# A Minibinder on the Surface of a DUF1036 Domain-Containing Protein

The surface covered by the binder was a patch of strands and adjoining loops on a DUF1036 domain-containing protein from Actinomycetes. It offered aromatic and aliphatic side chains for packing, interspersed with glutamates and asparagines that could form polar bonds. The binder was a 73-residue miniprotein. All structures and binding effects described here were inferred by computation, and none was observed experimentally.

Target sequence: MSMRFQNNYHREIWTMVERHQPNCSDGSNWVKEGWWRIGPGESAVVYGGDVSAVNQIWYCYAYSGDGVEWRDRFQETVPHRAFEWCSNTSDGTSRTILMNEFVVSRPNHVHSFNP

Starting binder sequence: DAPESLGRRVWDLLSNKFGDQVGTDEEFLARVFANGDSLTPEERAELLRLVDLTPPEYFSEEFKAFLADLRAQ

Predicted complex (target, then binder):
Amino acid sequence: MSMRFQNNYHREIWTMVERHQPNCSDGSNWVKEGWWRIGPGESAVVYGGDVSAVNQIWYCYAYSGDGVEWRDRFQETVPHRAFEWCSNTSDGTSRTILMNEFVVSRPNHVHSFNP
Amino acid sequence: DAPESLGRRVWDLLSNKFGDQVGTDEEFLARVFANGDSLTPEERAELLRLVDLTPPEYFSEEFKAFLADLRAQ
């Protein structure tokens, strides 16, 4: 069972995910994690469990070196470096991104980043 | 860091009430389903208000059954 991100773009992308995590240590109920660097046509597992058992709401964001972003309207702060943080955590290097919200209905999900 | 998602607010409300010391989402959901009657009238009203404003595809069929039971109270 997994959340898998698929890169259907012709360039490498960097992706992050935000998932429900009750009782997170900073008082939040969500964990944000990145960055996965995913080559063209390749995929990565970003979470190794049942993605639909409890909360079916997931978030993601991705960008490529040519300035293309996969974004929508859900604000989050992220650093440039790799991270696995409770969602209320940030630091002095953090920037605001706009995440996509998506819903999953099966224990396995492949989420695609398309041109 | 608060997105404009009513579905996310539903899960935050439930997590704040039922999330203490659970380690997994499965444990969390089992606690929610078993303890819906421990919601205060204020918590129940707010939960149902947020649910009514959220597209129904955001919720599993099992969670919808739980909500139906809450409404019947």

In the starting model, the binder's first helix lay across target Glu18, Trp30, Tyr59 and Asn29, while its second helix met target His20, Pro22 and Val54. Two binder loops reached target Glu101, one through Ser5 and the other through Tyr58. Each variant carried a single substitution and was compared with the best design so far.

## The first helix

The substitution L6P replaced binder Leu6, which lay at the beginning of the first helix and had no steady contact with the target. The prediction was a probable gain in affinity, and the variant became the best design so far. Pro6 made no steady contact either, but binder Trp11 began to pack against target Ile57 while giving up its hydrogen bond to target Asn55. Proline is often well tolerated in the first turn of a helix, and its rigidity may have helped to position the residues that followed.

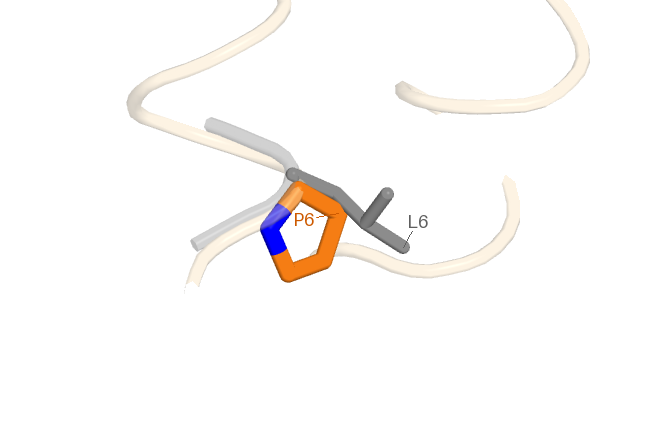
L6P is shown with no target residue near enough to draw; in the close-ups, the old side chain is gray, the new one orange and any target residues blue. Each close-up shows one of several predicted models, with close polar atoms joined by dashes; the text counts only contacts that most of the models share.

R8K altered binder Arg8, which formed a salt bridge with target Glu18 and lay against target Trp30 and Tyr59. The modelled interface was plausibly less stable afterward, and arginine was retained. Lys8 kept the salt bridge and both aromatic neighbors, so the pattern of contacts did not explain the difference. Arginine's flat guanidinium group may have suited the rings and the carboxylate better than lysine's compact amino group.

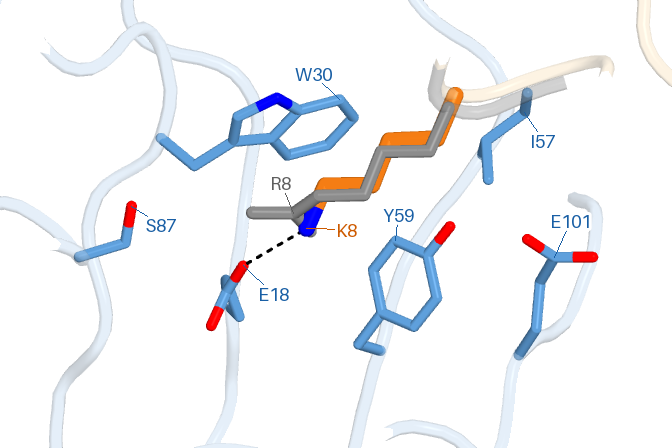
R8K is shown with target Glu18, Trp30, Ile57, Tyr59, Ser87 and Glu101.

## The second helix and the Val54 loop

L29F changed binder Leu29, a residue of the second helix that rested on target Val54. With this substitution, binding was predicted to be better, and Phe29 was carried forward alongside Pro6. The phenyl ring packed against both Val54 and target Asn55. Binder Trp11 also gained packing with target His20 and Trp30 and recovered its hydrogen bond to Asn55. The larger hydrophobic side chain probably covered the loop more fully, and may have helped the tryptophan settle against the target.

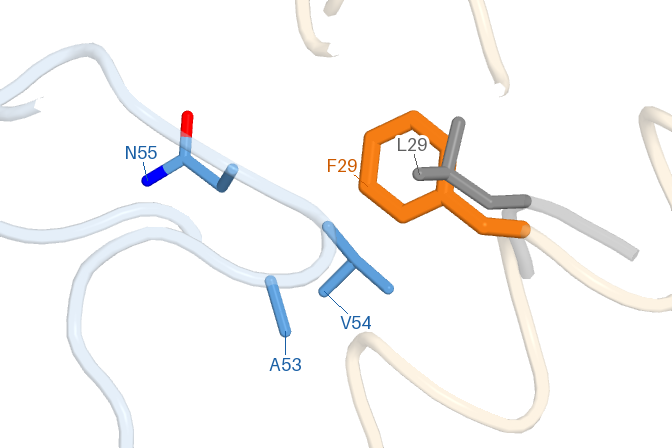
L29F is shown with target Ala53, Val54 and Asn55.

## Around Glu18, Trp30 and Glu101

R8K was then made in the design containing Phe29, where binder Arg8 still paired with target Glu18 and packed against Trp30 and Tyr59. This time the computation pointed to a large loss in affinity, and the variant was set aside. Lysine again preserved the same partners. Its poorer showing in both backgrounds suggested that a positive charge alone was insufficient, and that the shape or hydrogen-bonding geometry of arginine mattered.

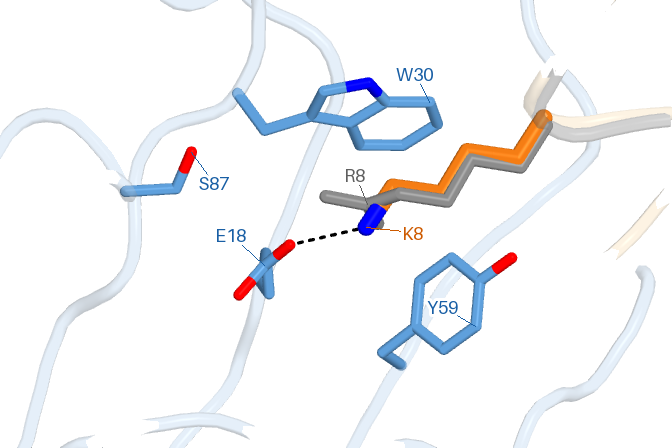
R8K is shown with target Glu18, Trp30, Tyr59 and Ser87.

R8P put proline in place of the same binder arginine, the partner of target Glu18, Trp30 and Tyr59. The interface was predicted to be far less stable, and Arg8 stayed. The binder could not be placed on the target with confidence, so no new contacts could be assigned. Proline lacks both the charge and the reach of arginine, and with no backbone amide hydrogen it may also have disturbed the helix.

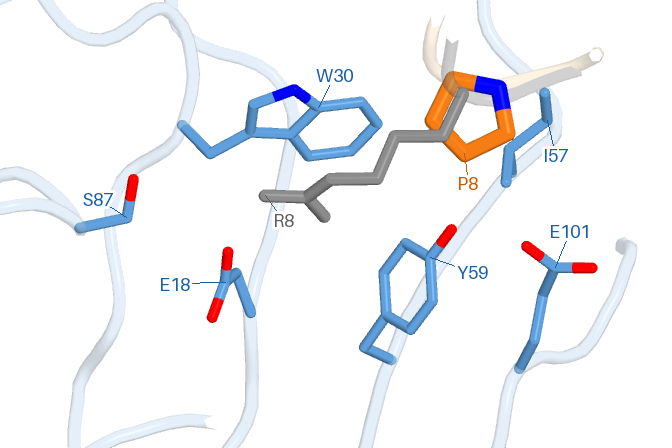
R8P is shown with target Glu18, Trp30, Ile57, Tyr59, Ser87 and Glu101.

S5V replaced binder Ser5, a loop residue just ahead of the first helix that touched target Phe74 and hydrogen-bonded to target Glu101. Binding was expected to be poorer with valine, which was not adopted. Val5 still packed against Phe74 but had no hydroxyl to offer the glutamate. A more hydrophobic side chain beside the ring apparently did not compensate for the missing polar bond.

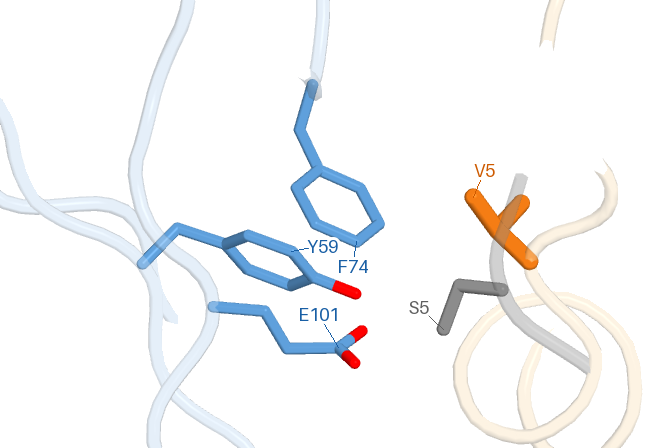
S5V is shown with target Tyr59, Phe74 and Glu101.

D12S shortened binder Asp12, which projected from the first helix and, in the best design so far, hydrogen-bonded to target Trp30. The predicted result was a large drop in affinity, so aspartate remained. Ser12 only grazed target Asn29 and Trp30. A carboxylate is a good acceptor for an indole NH, and serine was probably too short to take over that role.

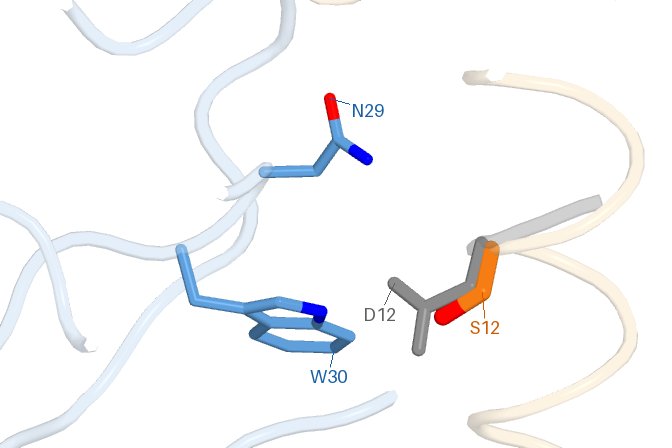
D12S is shown with target Asn29 and Trp30.

S5K introduced a long, positively charged side chain where binder Ser5 had met target Phe74 and bonded to Glu101. The computed interface was much less stable, and the substitution was discarded. Lys5 lay against both residues, yet formed neither a hydrogen bond nor a salt bridge with the glutamate. Its charge also came close to target Arg73. Repulsion from that arginine probably added to the cost of losing the serine's bond.

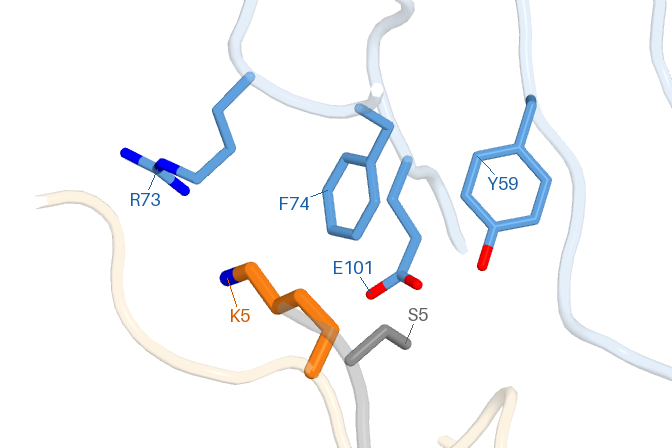
S5K is shown with target Tyr59, Arg73, Phe74 and Glu101.

## The aromatic contacts with Ile57

W11F reduced the size of binder Trp11, which packed against target His20, Trp30, Asn55 and Ile57 and hydrogen-bonded to Asn55. With phenylalanine, binding was predicted to be weaker, and tryptophan was kept. Phe11 still touched Trp30, Asn55 and Ile57, but lost His20 and the hydrogen bond. A backbone hydrogen bond between binder Glu57 and target Gln56 disappeared as well. The indole's breadth and its NH group both seemed useful, although this variant could not separate their contributions.

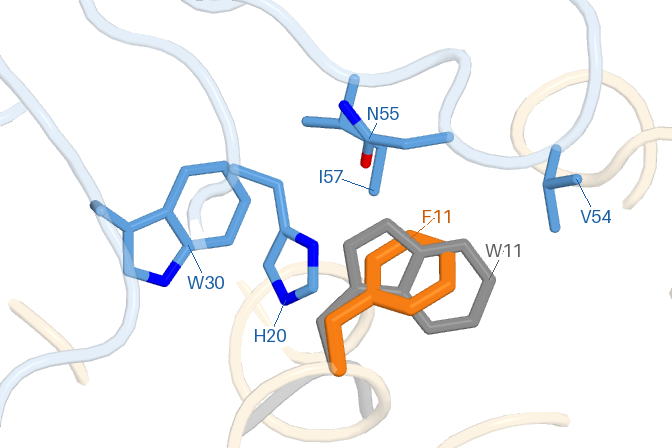
W11F is shown with target His20, Trp30, Val54, Asn55 and Ile57.

Y58R altered binder Tyr58, a loop residue that lay on target Ile57, Glu101 and Val103 and hydrogen-bonded to the glutamate. The models indicated a large loss in affinity, and the best design so far was unchanged. Arg58 formed a salt bridge with Glu101 and kept contact with Ile57 and Val103, but the backbone bond between binder Glu57 and target Gln56 was lost. A flexible, charged side chain was probably a poor replacement for a rigid ring on this partly hydrophobic patch, even with an opposite charge to pair with.

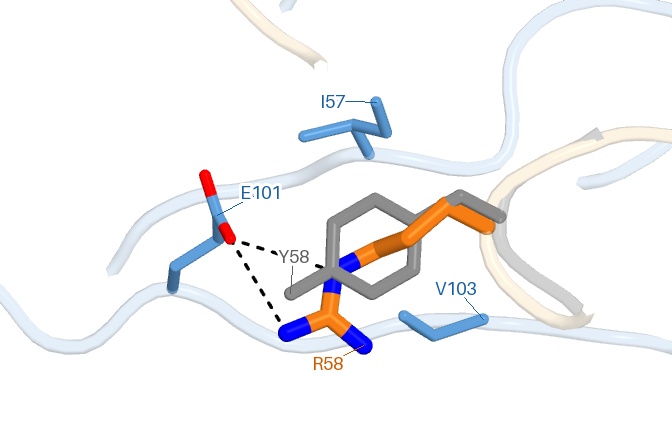
Y58R is shown with target Ile57, Glu101 and Val103.

## The Glu18 site and the loops beside it

R8H placed an imidazole where binder Arg8 had bridged to target Glu18 and packed against Trp30 and Tyr59. The predicted interface was markedly less stable, and histidine was not taken forward. His8 kept both aromatic contacts and hydrogen-bonded to Trp30, but the salt bridge was gone, as was the backbone bond from binder Glu57 to target Gln56. Histidine is shorter and mostly neutral. Taken with the lysine variants, this suggested that the site favored charge, reach and a flat end group together.

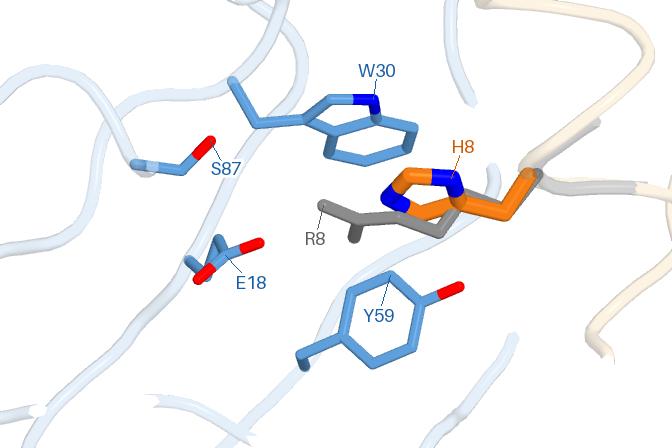
R8H is shown with target Glu18, Trp30, Tyr59 and Ser87.

G23S added a side chain to binder Gly23, which sat in the loop between the first two helices and made a backbone hydrogen bond with target Gln21. Binding was expected to be comparable, and glycine was left in place. Ser23 made the same bond and gained no other contact. Because the interaction ran through the backbone, a small side chain probably had little effect on it.

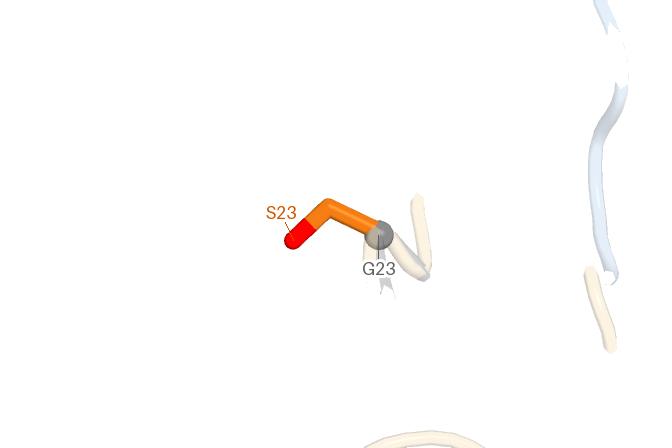
G23S is shown with no target residue close enough to draw.

F29H exchanged one ring for another at binder Phe29, which covered target Val54 and Asn55. The likely effect, according to the models, was a loss in affinity, so phenylalanine stayed. His29 touched target Ala53 and Val54, and the surrounding contacts shifted. Binder Trp11 and Phe33 gained contact with Val54, and binder Pro3 with target Arg73. However, Trp11 lost its packing with target Trp30 and Ile57, and binder Gly23 lost its bond to target Gln21. The smaller, more polar ring seemed less able to support the arrangement seen with phenylalanine.

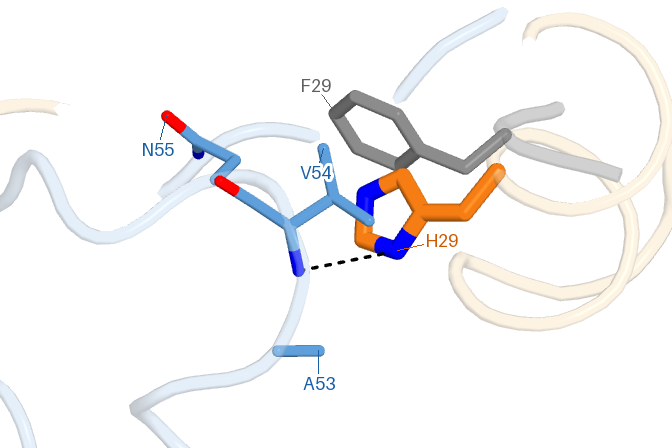
F29H is shown with target Ala53, Val54 and Asn55.

## The edge formed by Phe74 and Glu101

S5T added a methyl group to binder Ser5, the residue that touched target Phe74 and bonded to Glu101. The modelled interface was far less stable, and serine was retained. Thr5 packed against Phe74 but, despite its hydroxyl, made no bond to the glutamate. The backbone bond between binder Gly23 and target Gln21 was also lost. Branching may have turned the hydroxyl away from its partner. Valine, lysine and threonine all lacked the Glu101 bond, although the contacts did not clearly explain why threonine fared worse than valine.

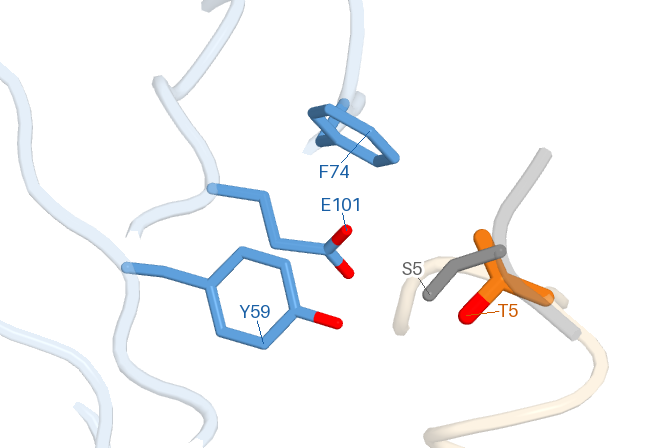
S5T is shown with target Tyr59, Phe74 and Glu101.

P3E replaced binder Pro3, which lay in the N-terminal loop and packed against target Phe74. With glutamate there, binding was predicted to be better, and this variant became the best design so far. Glu3 had no steady contact with the target, so direct interactions did not account for the gain. A more flexible terminus or a distant attraction to target Arg73 might have contributed, but neither was demonstrated.

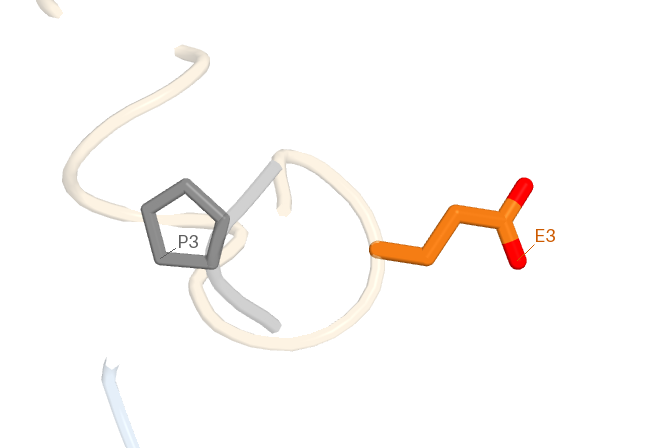
P3E is shown with the old binder laid onto the new pose and no target residue close enough to draw.

Y58L put an aliphatic side chain in place of binder Tyr58, which packed against target Ile57, Glu101 and Val103 and hydrogen-bonded to Glu101. The prediction was a large loss in affinity, and tyrosine was kept. Leu58 touched Ile57 and Val103 but no longer engaged the glutamate. Binder Asp25 gained contact with target Val54, while binder Trp11 lost its packing with target Asn55 and binder Glu57 its backbone bond to target Gln56. Since arginine had also kept the hydrophobic contacts and even paired with Glu101, tyrosine's advantage probably lay in combining a flat ring with a well-placed hydroxyl.

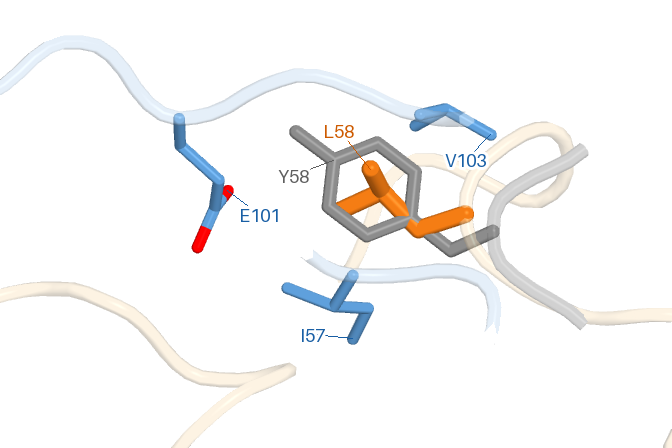
Y58L is shown with target Ile57, Glu101 and Val103.

## The complete interface

The best design overall carried P3E, L6P and L29F. It was predicted to bind far better than the starting design, and its interface was modelled with confidence. Of these substitutions, only L29F supplied a side chain in steady contact with the target.

Final binder sequence: DAEESPGRRVWDLLSNKFGDQVGTDEEFFARVFANGDSLTPEERAELLRLVDLTPPEYFSEEFKAFLADLRAQ

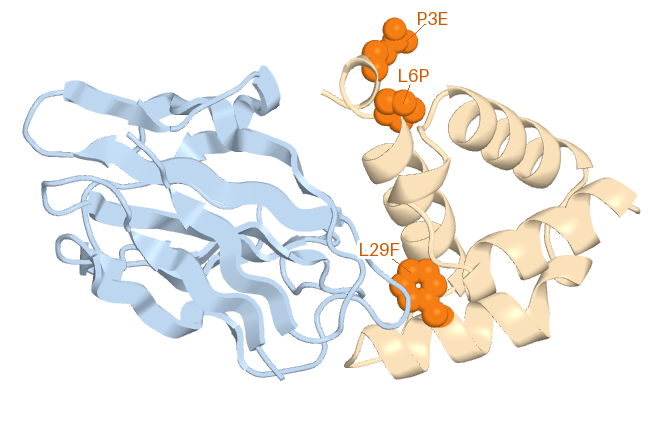
The whole final complex is shown with the target in pale blue, the binder in pale orange and the side chains that differ from the start as orange spheres.

The predictions favored a first helix bearing arginine at position 8 for target Glu18, Trp30 and Tyr59, tryptophan at 11 to span target His20, Trp30, Asn55 and Ile57, and aspartate at 12 to bond with target Asn29 and Trp30. On the second helix, they favored a large hydrophobic ring at 29 over target Val54 and Asn55. Target Glu101 was best served by hydroxyl groups, from a small, unbranched serine at 5 and a tyrosine at 58 whose ring also covered target Ile57 and Val103. Binder Ser15, Asn16, Val22, Asp25 and Phe28 added contacts around target His20, Pro22 and Asn29, but were not varied.

Away from steady contact, the models preferred glutamate at 3 and proline at 6, while position 23 accepted either glycine or serine. They disfavored proline at 8, a positive charge at 5 near target Arg73, and smaller side chains at 11 and 12. Replacements that kept only part of a residue's chemistry, such as the charge of Arg8, the hydroxyl of Ser5 or the hydrophobic packing of Tyr58, were also predicted to weaken binding.